# Mutating a minibinder against 6-O-methylguanine DNA methyltransferase

The target is 6-O-methylguanine DNA methyltransferase from Streptomyces.

Target sequence: MAHGERGLAADQWRHWQETYSAHPGMYGSRPSAPARHAAEAFRAAGAAKVLELGAGHGRDALHFAREGFTVHATDFSATALDQLRHAARVEGLGDRITTSVHDVREPLPLADDSAEAVFAHMLLCMALSTPDIRALVDEVRRVLRPGGVFVYTVRHTGDAHYEAGTGHGDDIYEHGGFAVHFFSRRLVDDLAEGWRLADVHSFEEGELPRRLWRVTQTLPR

Starting binder: MDKKFEELGDKLVSLIDSGASEEEIEAAYKELELYVAFALNMPFAQAMMDPIAKFYKKEIPKKFKN

In silico complex, binder last:
């Protein structure tokens, strides 16, 4: 391979670093593709109240708020949620977004039947054991009203990095202290027991690529 | 900005600029790739990684990706 093509990659890296330094928030402001899809599904189901788990700095929560939903956003990072609340105020969406600092391994800080829709993007696959995942889905079931919609995304066992790093059993793999629980289709089906499994969609993100399930499941009325 | 992501990217670029061996460059790329794959769930890191990954896909025969 020509040396000039390697120089092009180095130039691209520097270009993006300069762009980020000039506009540090620009890449984190657009909603994820799953959030855009979920907003349409939630609207079709007549939902007005959305719970987002693992909201982070809140690009998806802001999207739901712009689409007219009332959003409760949870994340383990108080700093990320502070930034979300600030961004919401700047956009005039402060009356549509509330937040709670929360570790999803603990019971959700919400009452039974208090949410109409739940969204969790790349959360259930983040260093959670199978029992932790089951407990979280049970909590989602508890807080959703009958007829409510749960949309989640996870890395799946067809991911480009499935089996990379150190295996811990249960399709959990770890590199550098970071663990990913890759979902088989069987695990998706198991988590849908007692739900109506409306859709299981495989898609790719990025050039690695990440390969994900987007799962839509509804709670029977 | 994630500091480790920046360090790994800068290391890769430094090795490319200095004309390091293909083995050294590939090792630095793999370290960056695995860090992004396991440690980062941020749109910015993915956007920065995509041009680099595209370059290495173009330079590495597709048979190594099966």
């Amino acid at each position: 391979m020509a040396h000039g093509e390697r120089g092009l990659a180095a130039d691209q890296w520097r270009h993006w670093q300069e762009t980020y330094s000039a506009h540090p928030g620009m890449y984190g402001s657009r909603p994820s593709a799953p959030a855009r899809h979920a907003a349409e599904a939630f609207r079709a189901a007549g939902a007005a109240k959305v719970l987002e788990l693992g909201a982070g700095h809140g690009r998806d929560a802001l999207h739901f708020a712009r689409e007219g939903f009332t959003v409760h956003a949870t994340d383990f990072s108080a700093t990320a949620l502070d930034q979300l609340r600030h961004a919401a105020r700047v956009e005039g969406l402060g009356d549509r977004i509330t937040t709670s600092v929360h570790d999803v391994r603990e019971p959700l800080p919400l009452a039974d039947d208090s949410a109409e829709a739940v969204f969790a993007h790349m959360l259930l696959c983040m260093a959670l054991s199978t029992p932790d995942i089951r407990a979280l889905v049970d909590e989602v079931r508890r807080v959703l009203r009958p007829g409510g919609v749960f949309v989640y995304t996870v890395r799946h066992t067809g991911d480009a990095h499935y089996e990379a790093g150190t295996g811990h059993g249960d399709d959990i793999y770890e590199h550098g202290g970071f663990a990913v629980h890759f979902f088989s289709r069987r695990l998706v089906d198991d988590l849908a027991e007692g739900w109506r499994l409306a859709d299981v969609h495989s898609f790719e993100e990025g050039e690695l690529p990440r390969r994900l399930w987007r799962v839509t499941q509804t709670l029977p009325r | 900005m994630d500091k480790k992501f920046e360090e790994l990217g800068d290391k890769l670029v430094s090795l490319i600029d200095s004309g390091a061996s293909e083995e050294e460059i590939e090792a630095a790329y793999k370290e960056l790739e695995l860090y992004v794959a396991f440690a980062l769930n941020m749109p910015f890191a993915q956007a920065m990684m995509d041009p680099i990954a595209k370059f290495y896909k173009k330079e590495i025969p597709k048979k190594f990706k099966n």

All structures and binding outcomes here are computed predictions, not measurements.

## 1. D50Y

Q: What does D50Y do in the binder's third helix?

A: Computed binding drops sharply against the starting design, which remains the template, meaning the best design so far. D50 lies against target G206 and E207 and hydrogen-bonds to the E207 backbone. Tyrosine may be too bulky here, though the mutant has no reliable placement to inspect.

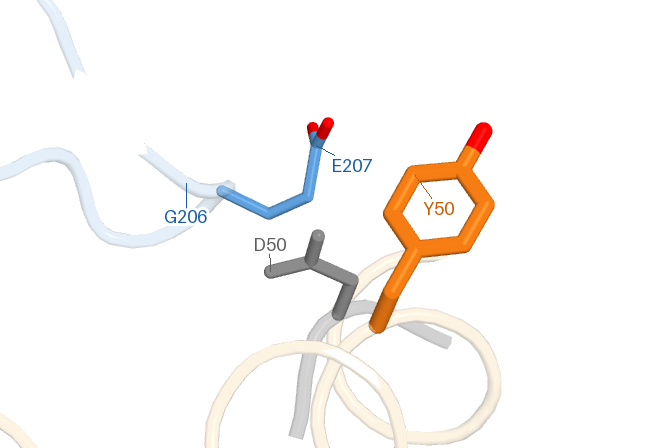
D50Y beside target G206 and E207, with the old side chain gray, the new one orange and target residues blue. The close-ups each come from a single predicted structure, whose polar contacts are dashed; the text counts only contacts that most of the models share.

## 2. A37G

Q: How does A37G, in helix 2, fare?

A: Predicted binding is about the same. Position 37 loses its contact with target H161 but keeps its hydrogen bond to target R155. That bond uses the binder's backbone, which may be why the methyl group is dispensable. The template keeps alanine.

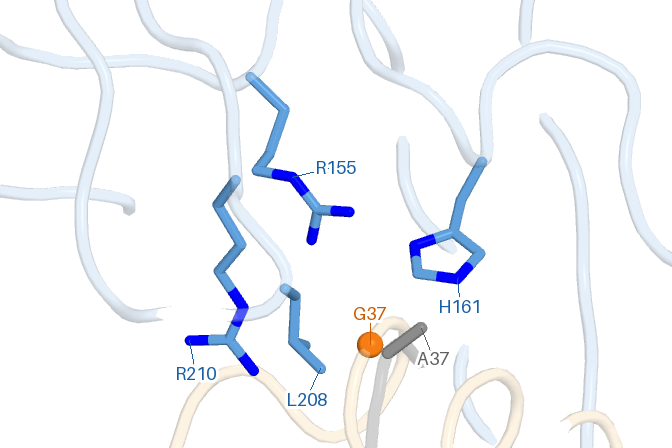
A37G with target R155, H161, L208 and R210.

## 3. E59F

Q: What follows from E59F in helix 3?

A: Computed binding holds level, and the template is unchanged. E59 touches target M1 and sits near the like charge of target E5, whereas phenylalanine rests against E5. Any relief from repulsion may be offset as binder M48 loses contact with target W13 and Q17.

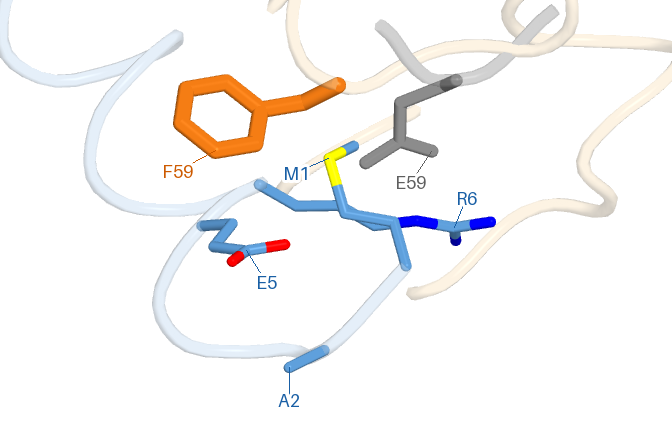
E59F with target M1, A2, E5 and R6.

## 4. E6A+D17G+L34V+F38H

Q: What does E6A+D17G+L34V+F38H do across the first two helices?

A: This mutant is expected to be a weaker binder and is dropped. Histidine at 38 gains a hydrogen bond to the backbone of target A164 but loses phenylalanine's contacts with target Y173 and F182. D17G removes a salt bridge to target R14. V34 keeps target H175 and adds A164, while position 6 stays peripheral. The lost aromatic packing and salt bridge are both plausible causes.

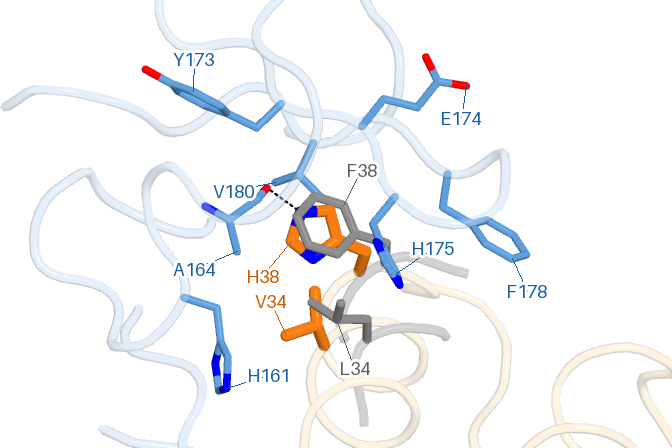
F38H and L34V among target residues including A164, Y173, H175 and V180.

## 5. F5E

Q: How does the binder respond to F5E in helix 1?

A: It is predicted to bind more weakly, so F5 stays. The phenylalanine leans on target W13, which glutamate only grazes, and binder D10 loses its hydrogen bond to that tryptophan. A charged side chain probably covers the broad indole ring poorly.

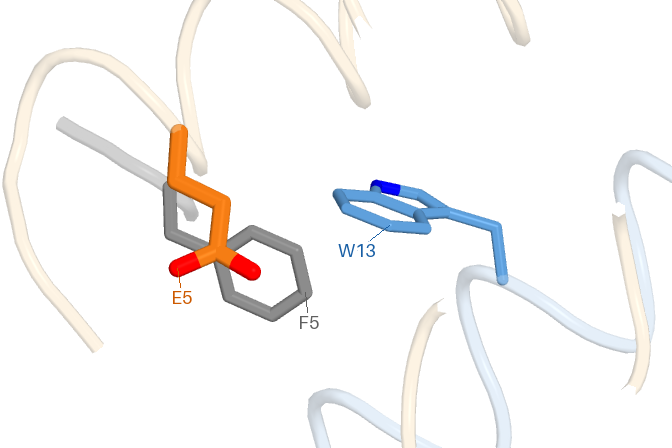
F5E beside target W13.

## 6. E33L

Q: Where does E33L, in helix 2, take the design?

A: Computed binding goes down, and the template retains E33. Glutamate touches target H161 and L208, while leucine reaches only L208. A polar side chain may better suit the neighboring histidine.

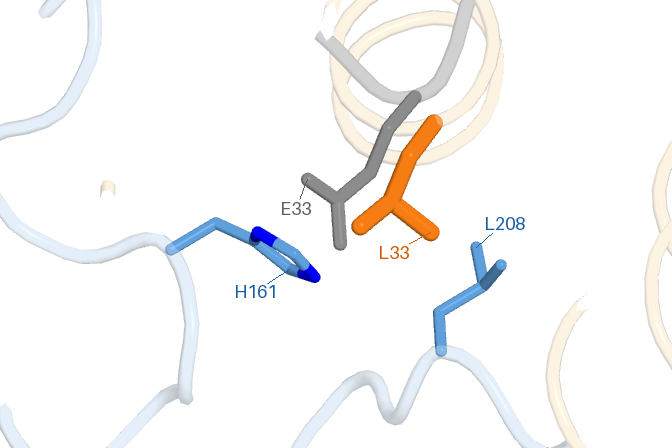
E33L with target H161 and L208.

## 7. E22R+A39S+P51K+E59A

Q: What is the effect of E22R+A39S+P51K+E59A?

A: Predicted binding hardly moves, and none of the mutations is kept. E22R gives up a salt bridge with target R6, and E59A loses target M1. S39 still touches target F178, while K51 settles against target W16 and Y20. Gains and losses may cancel.

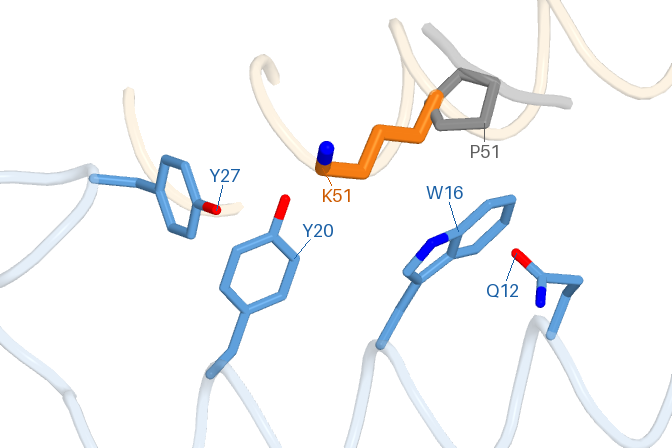
P51K with target Q12, W16, Y20 and Y27.

## 8. G9I+F38V+D50R+E59I

Q: How does G9I+F38V+D50R+E59I, spanning all three helices, compare?

A: A far weaker binder is expected, so the template stands. The mutant cannot be placed with confidence, leaving only the old contacts as clues. F38V shrinks a side chain nestled among target Y173, H175, V180 and F182, and D50R reverses the charge beside the backbone of target E207. Either could matter, but neither is isolated.

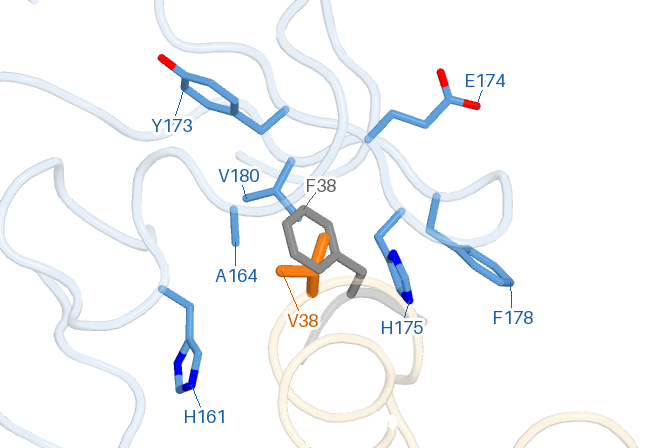
F38V among target residues including Y173, H175, F178 and V180.

## 9. G9E+D10W+E33L+A37W

Q: What happens with G9E+D10W+E33L+A37W in helices 1 and 2?

A: Computed binding falls steeply, and the set is discarded. No dependable bound arrangement emerges. E33L is already unfavorable alone, and tryptophan at 37 may crowd target R155 and H161. G9E adds charge near target W13, while D10W replaces a hydrogen-bond partner of target W13 and Q17. Their separate effects are unknown.

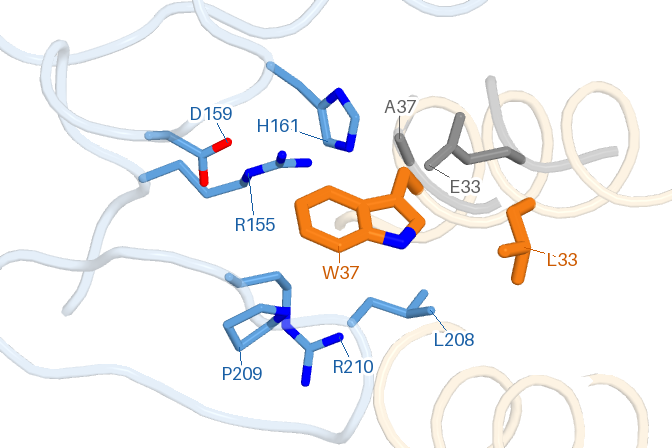
A37W and E33L near target residues including R155, H161, L208 and R210.

## 10. V36A

Q: What comes of V36A in helix 2?

A: The mutant is predicted to bind more tightly and becomes the template. Position 36 keeps its backbone hydrogen bond to target R210. Its neighbor Y35 now meets target H175, G176 and F178, although binder E33 and F55 lose some contacts. The smaller side chain may help the helix settle, but similar Y35 contacts appear in less successful mutants, so they cannot fully explain the gain.

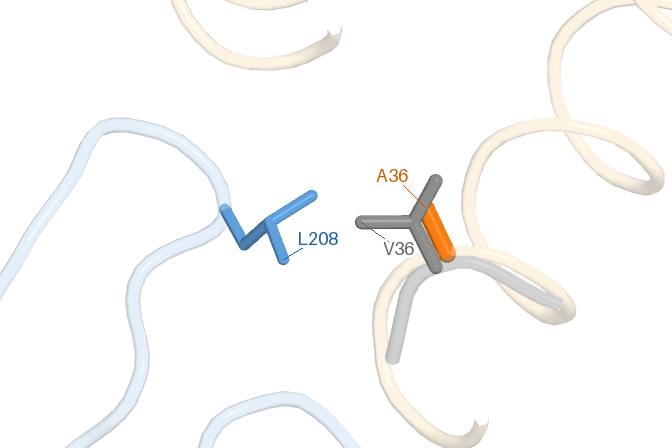
V36A beside target L208.

## 11. F5W+I16T+F38V+L40S

Q: How does the new template take F5W+I16T+F38V+L40S?

A: It is predicted to bind far more weakly, and nothing carries forward. In the template, F5 touches target W13, I16 touches target R6, and the L40 backbone bonds to target R210. The mutant's placement is too uncertain to compare. F38V again removes the ring from an aromatic pocket, making it a suspect without proving it responsible.

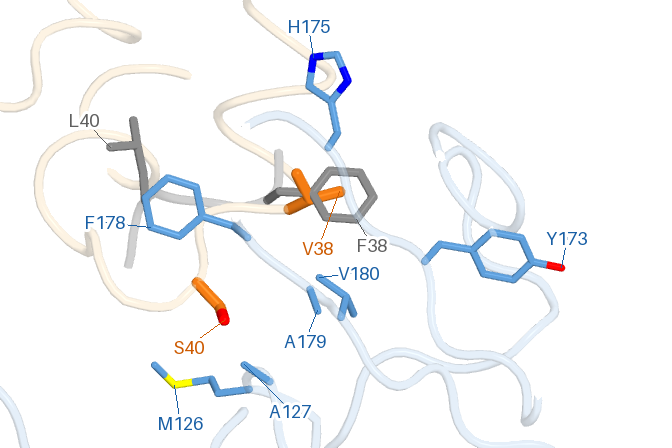
F38V and L40S with target residues including M126, Y173, F178 and V180.

## 12. Y35N+M42R+A53K+K54N

Q: What about Y35N+M42R+A53K+K54N?

A: Computed binding goes down a long way, leaving the template as it is. Y35N removes the ring lying against target H175, G176 and F178. M42R and A53K put positive charges near target E205 and E207, while K54N takes one away beside E207. Lost packing may outweigh any attraction, but there is no trustworthy mutant complex to check.

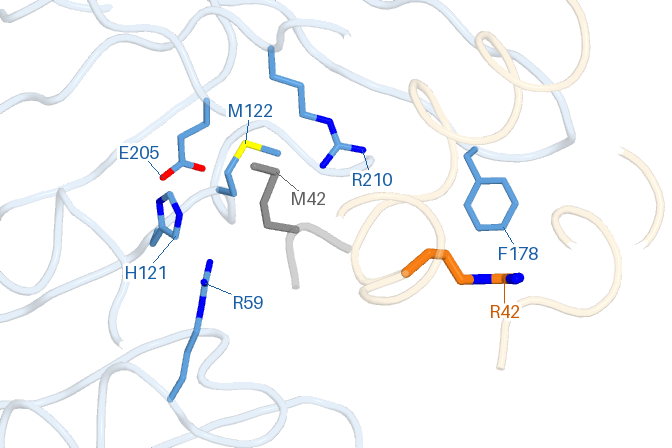
M42R, laid onto the earlier design's pose, with target residues including M122, F178, E205 and R210.

## 13. A39V

Q: What does A39V do in the loop after helix 2?

A: The result is expected to be a much weaker binder, so alanine stays. Valine still touches target F178, but the binder shifts and its Y35 loses target H175, G176 and F178. A new hydrogen bond from binder N41 to target R210 does not compensate. Since serine is tolerated in mutant 7, the likely problem is valine's branched bulk.

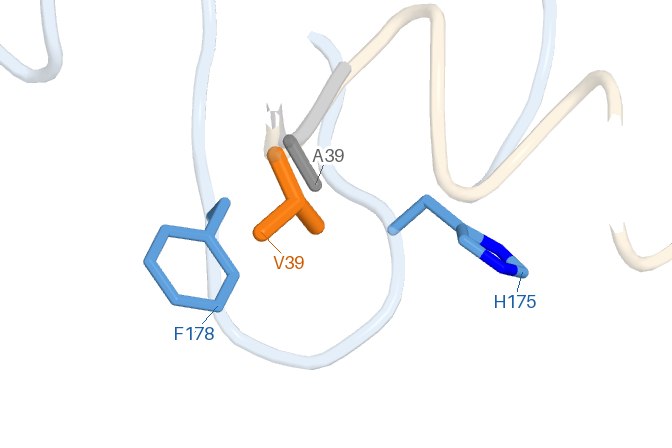
A39V with target H175 and F178.

## 14. D10L+F44E+A45I+I60V

Q: How does D10L+F44E+A45I+I60V, in helices 1 and 3, turn out?

A: Computed binding goes up, and all four mutations join the template. L10 trades a hydrogen bond to target W13 for nonpolar contact with it. E44 touches target Y20 as phenylalanine does, while I45 and V60 make no lasting target contact. The binder shifts, bringing its V13 and I16 against target A9 and breaking the salt bridge from its D17 to target R14. Leucine plausibly suits the indole ring, but the credit belongs to the set.

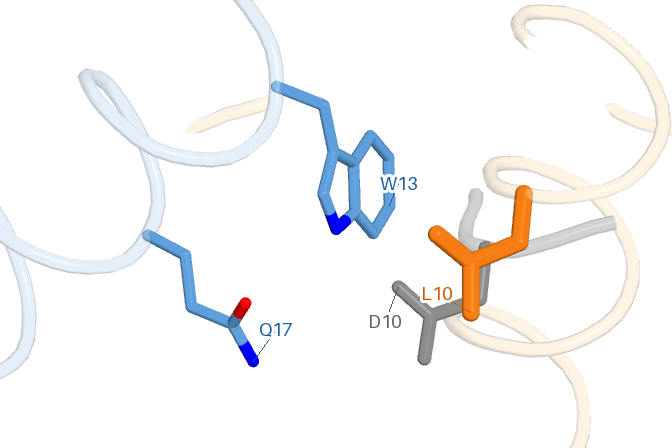
D10L with target W13 and Q17.

## 15. A37I

Q: What does A37I bring to helix 2?

A: Predicted binding is essentially unchanged, and A37 remains. Isoleucine keeps the backbone bond to target R155 and the contact with target H161, adding packing against R155, L208 and R210. Meanwhile binder E33 and L40 lose target L208, so contact may simply be redistributed.

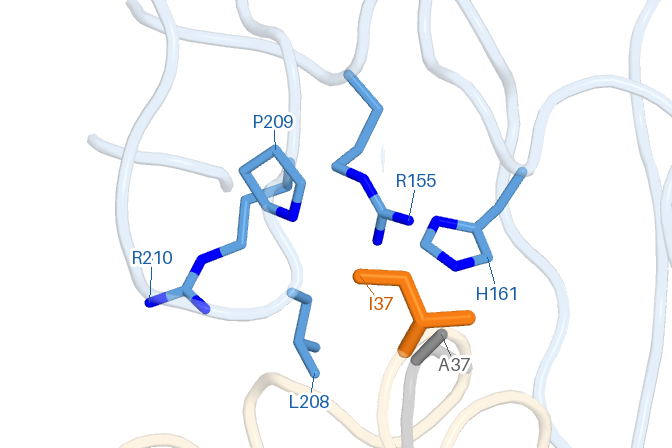
A37I with target R155, H161, L208, P209 and R210.

## 16. L40Q

Q: How does L40Q, in the loop after helix 2, fare?

A: This mutant is expected to be a stronger binder and becomes the template. Leucine rests against target L208 and R210. Glutamine instead lies against target M122 and V180, hydrogen-bonding to target R155 and the backbone of target C125. Binder Q46 also gains a hydrogen bond to target R210. An amide can both donate and accept hydrogen bonds, which probably suits this partly polar site.

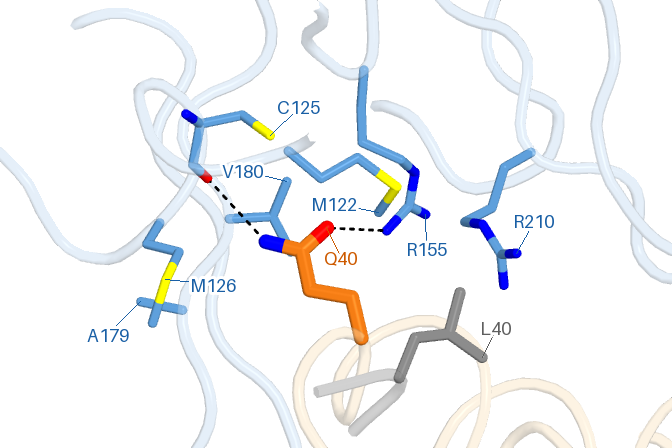
L40Q among target residues including M122, C125, R155 and V180.

## What this target wants from a binder

The best design carries D10L+V36A+L40Q+F44E+A45I+I60V. It is predicted to bind far more tightly than the starting design, with a confidently modelled interface.

Final binder: MDKKFEELGLKLVSLIDSGASEEEIEAAYKELELYAAFAQNMPEIQAMMDPIAKFYKKEVPKKFKN

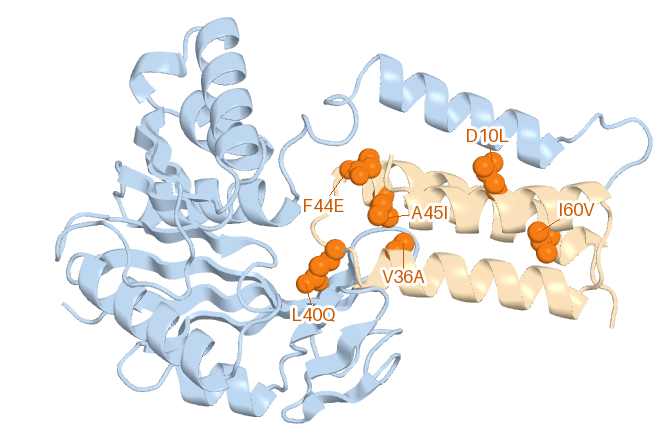
The whole final complex, with the target pale blue, the binder pale orange and side chains that differ from the start as orange spheres.

Around target W13, the predictions favor a nonpolar binder face, with an aromatic F5 alongside L10 and V13, although leucine's support comes only from a combined mutant.

Along helix 2 and its loop, they favor aromatic Y35 and F38 against the target surface around H175 and F178, again judging from contacts and combined mutants. Single mutations support small residues at binder positions 36 and 39, glutamate over leucine at 33, and a hydrogen-bonding glutamine at 40. In helix 3, they favor keeping D50 against the backbone of target E207.

Binder position 59 is permissive, and 37 accepts glycine or isoleucine. The predictions argue against glutamate at 5, branched bulk at 39, tyrosine at 50 and, less certainly, replacing the rings at 35 and 38.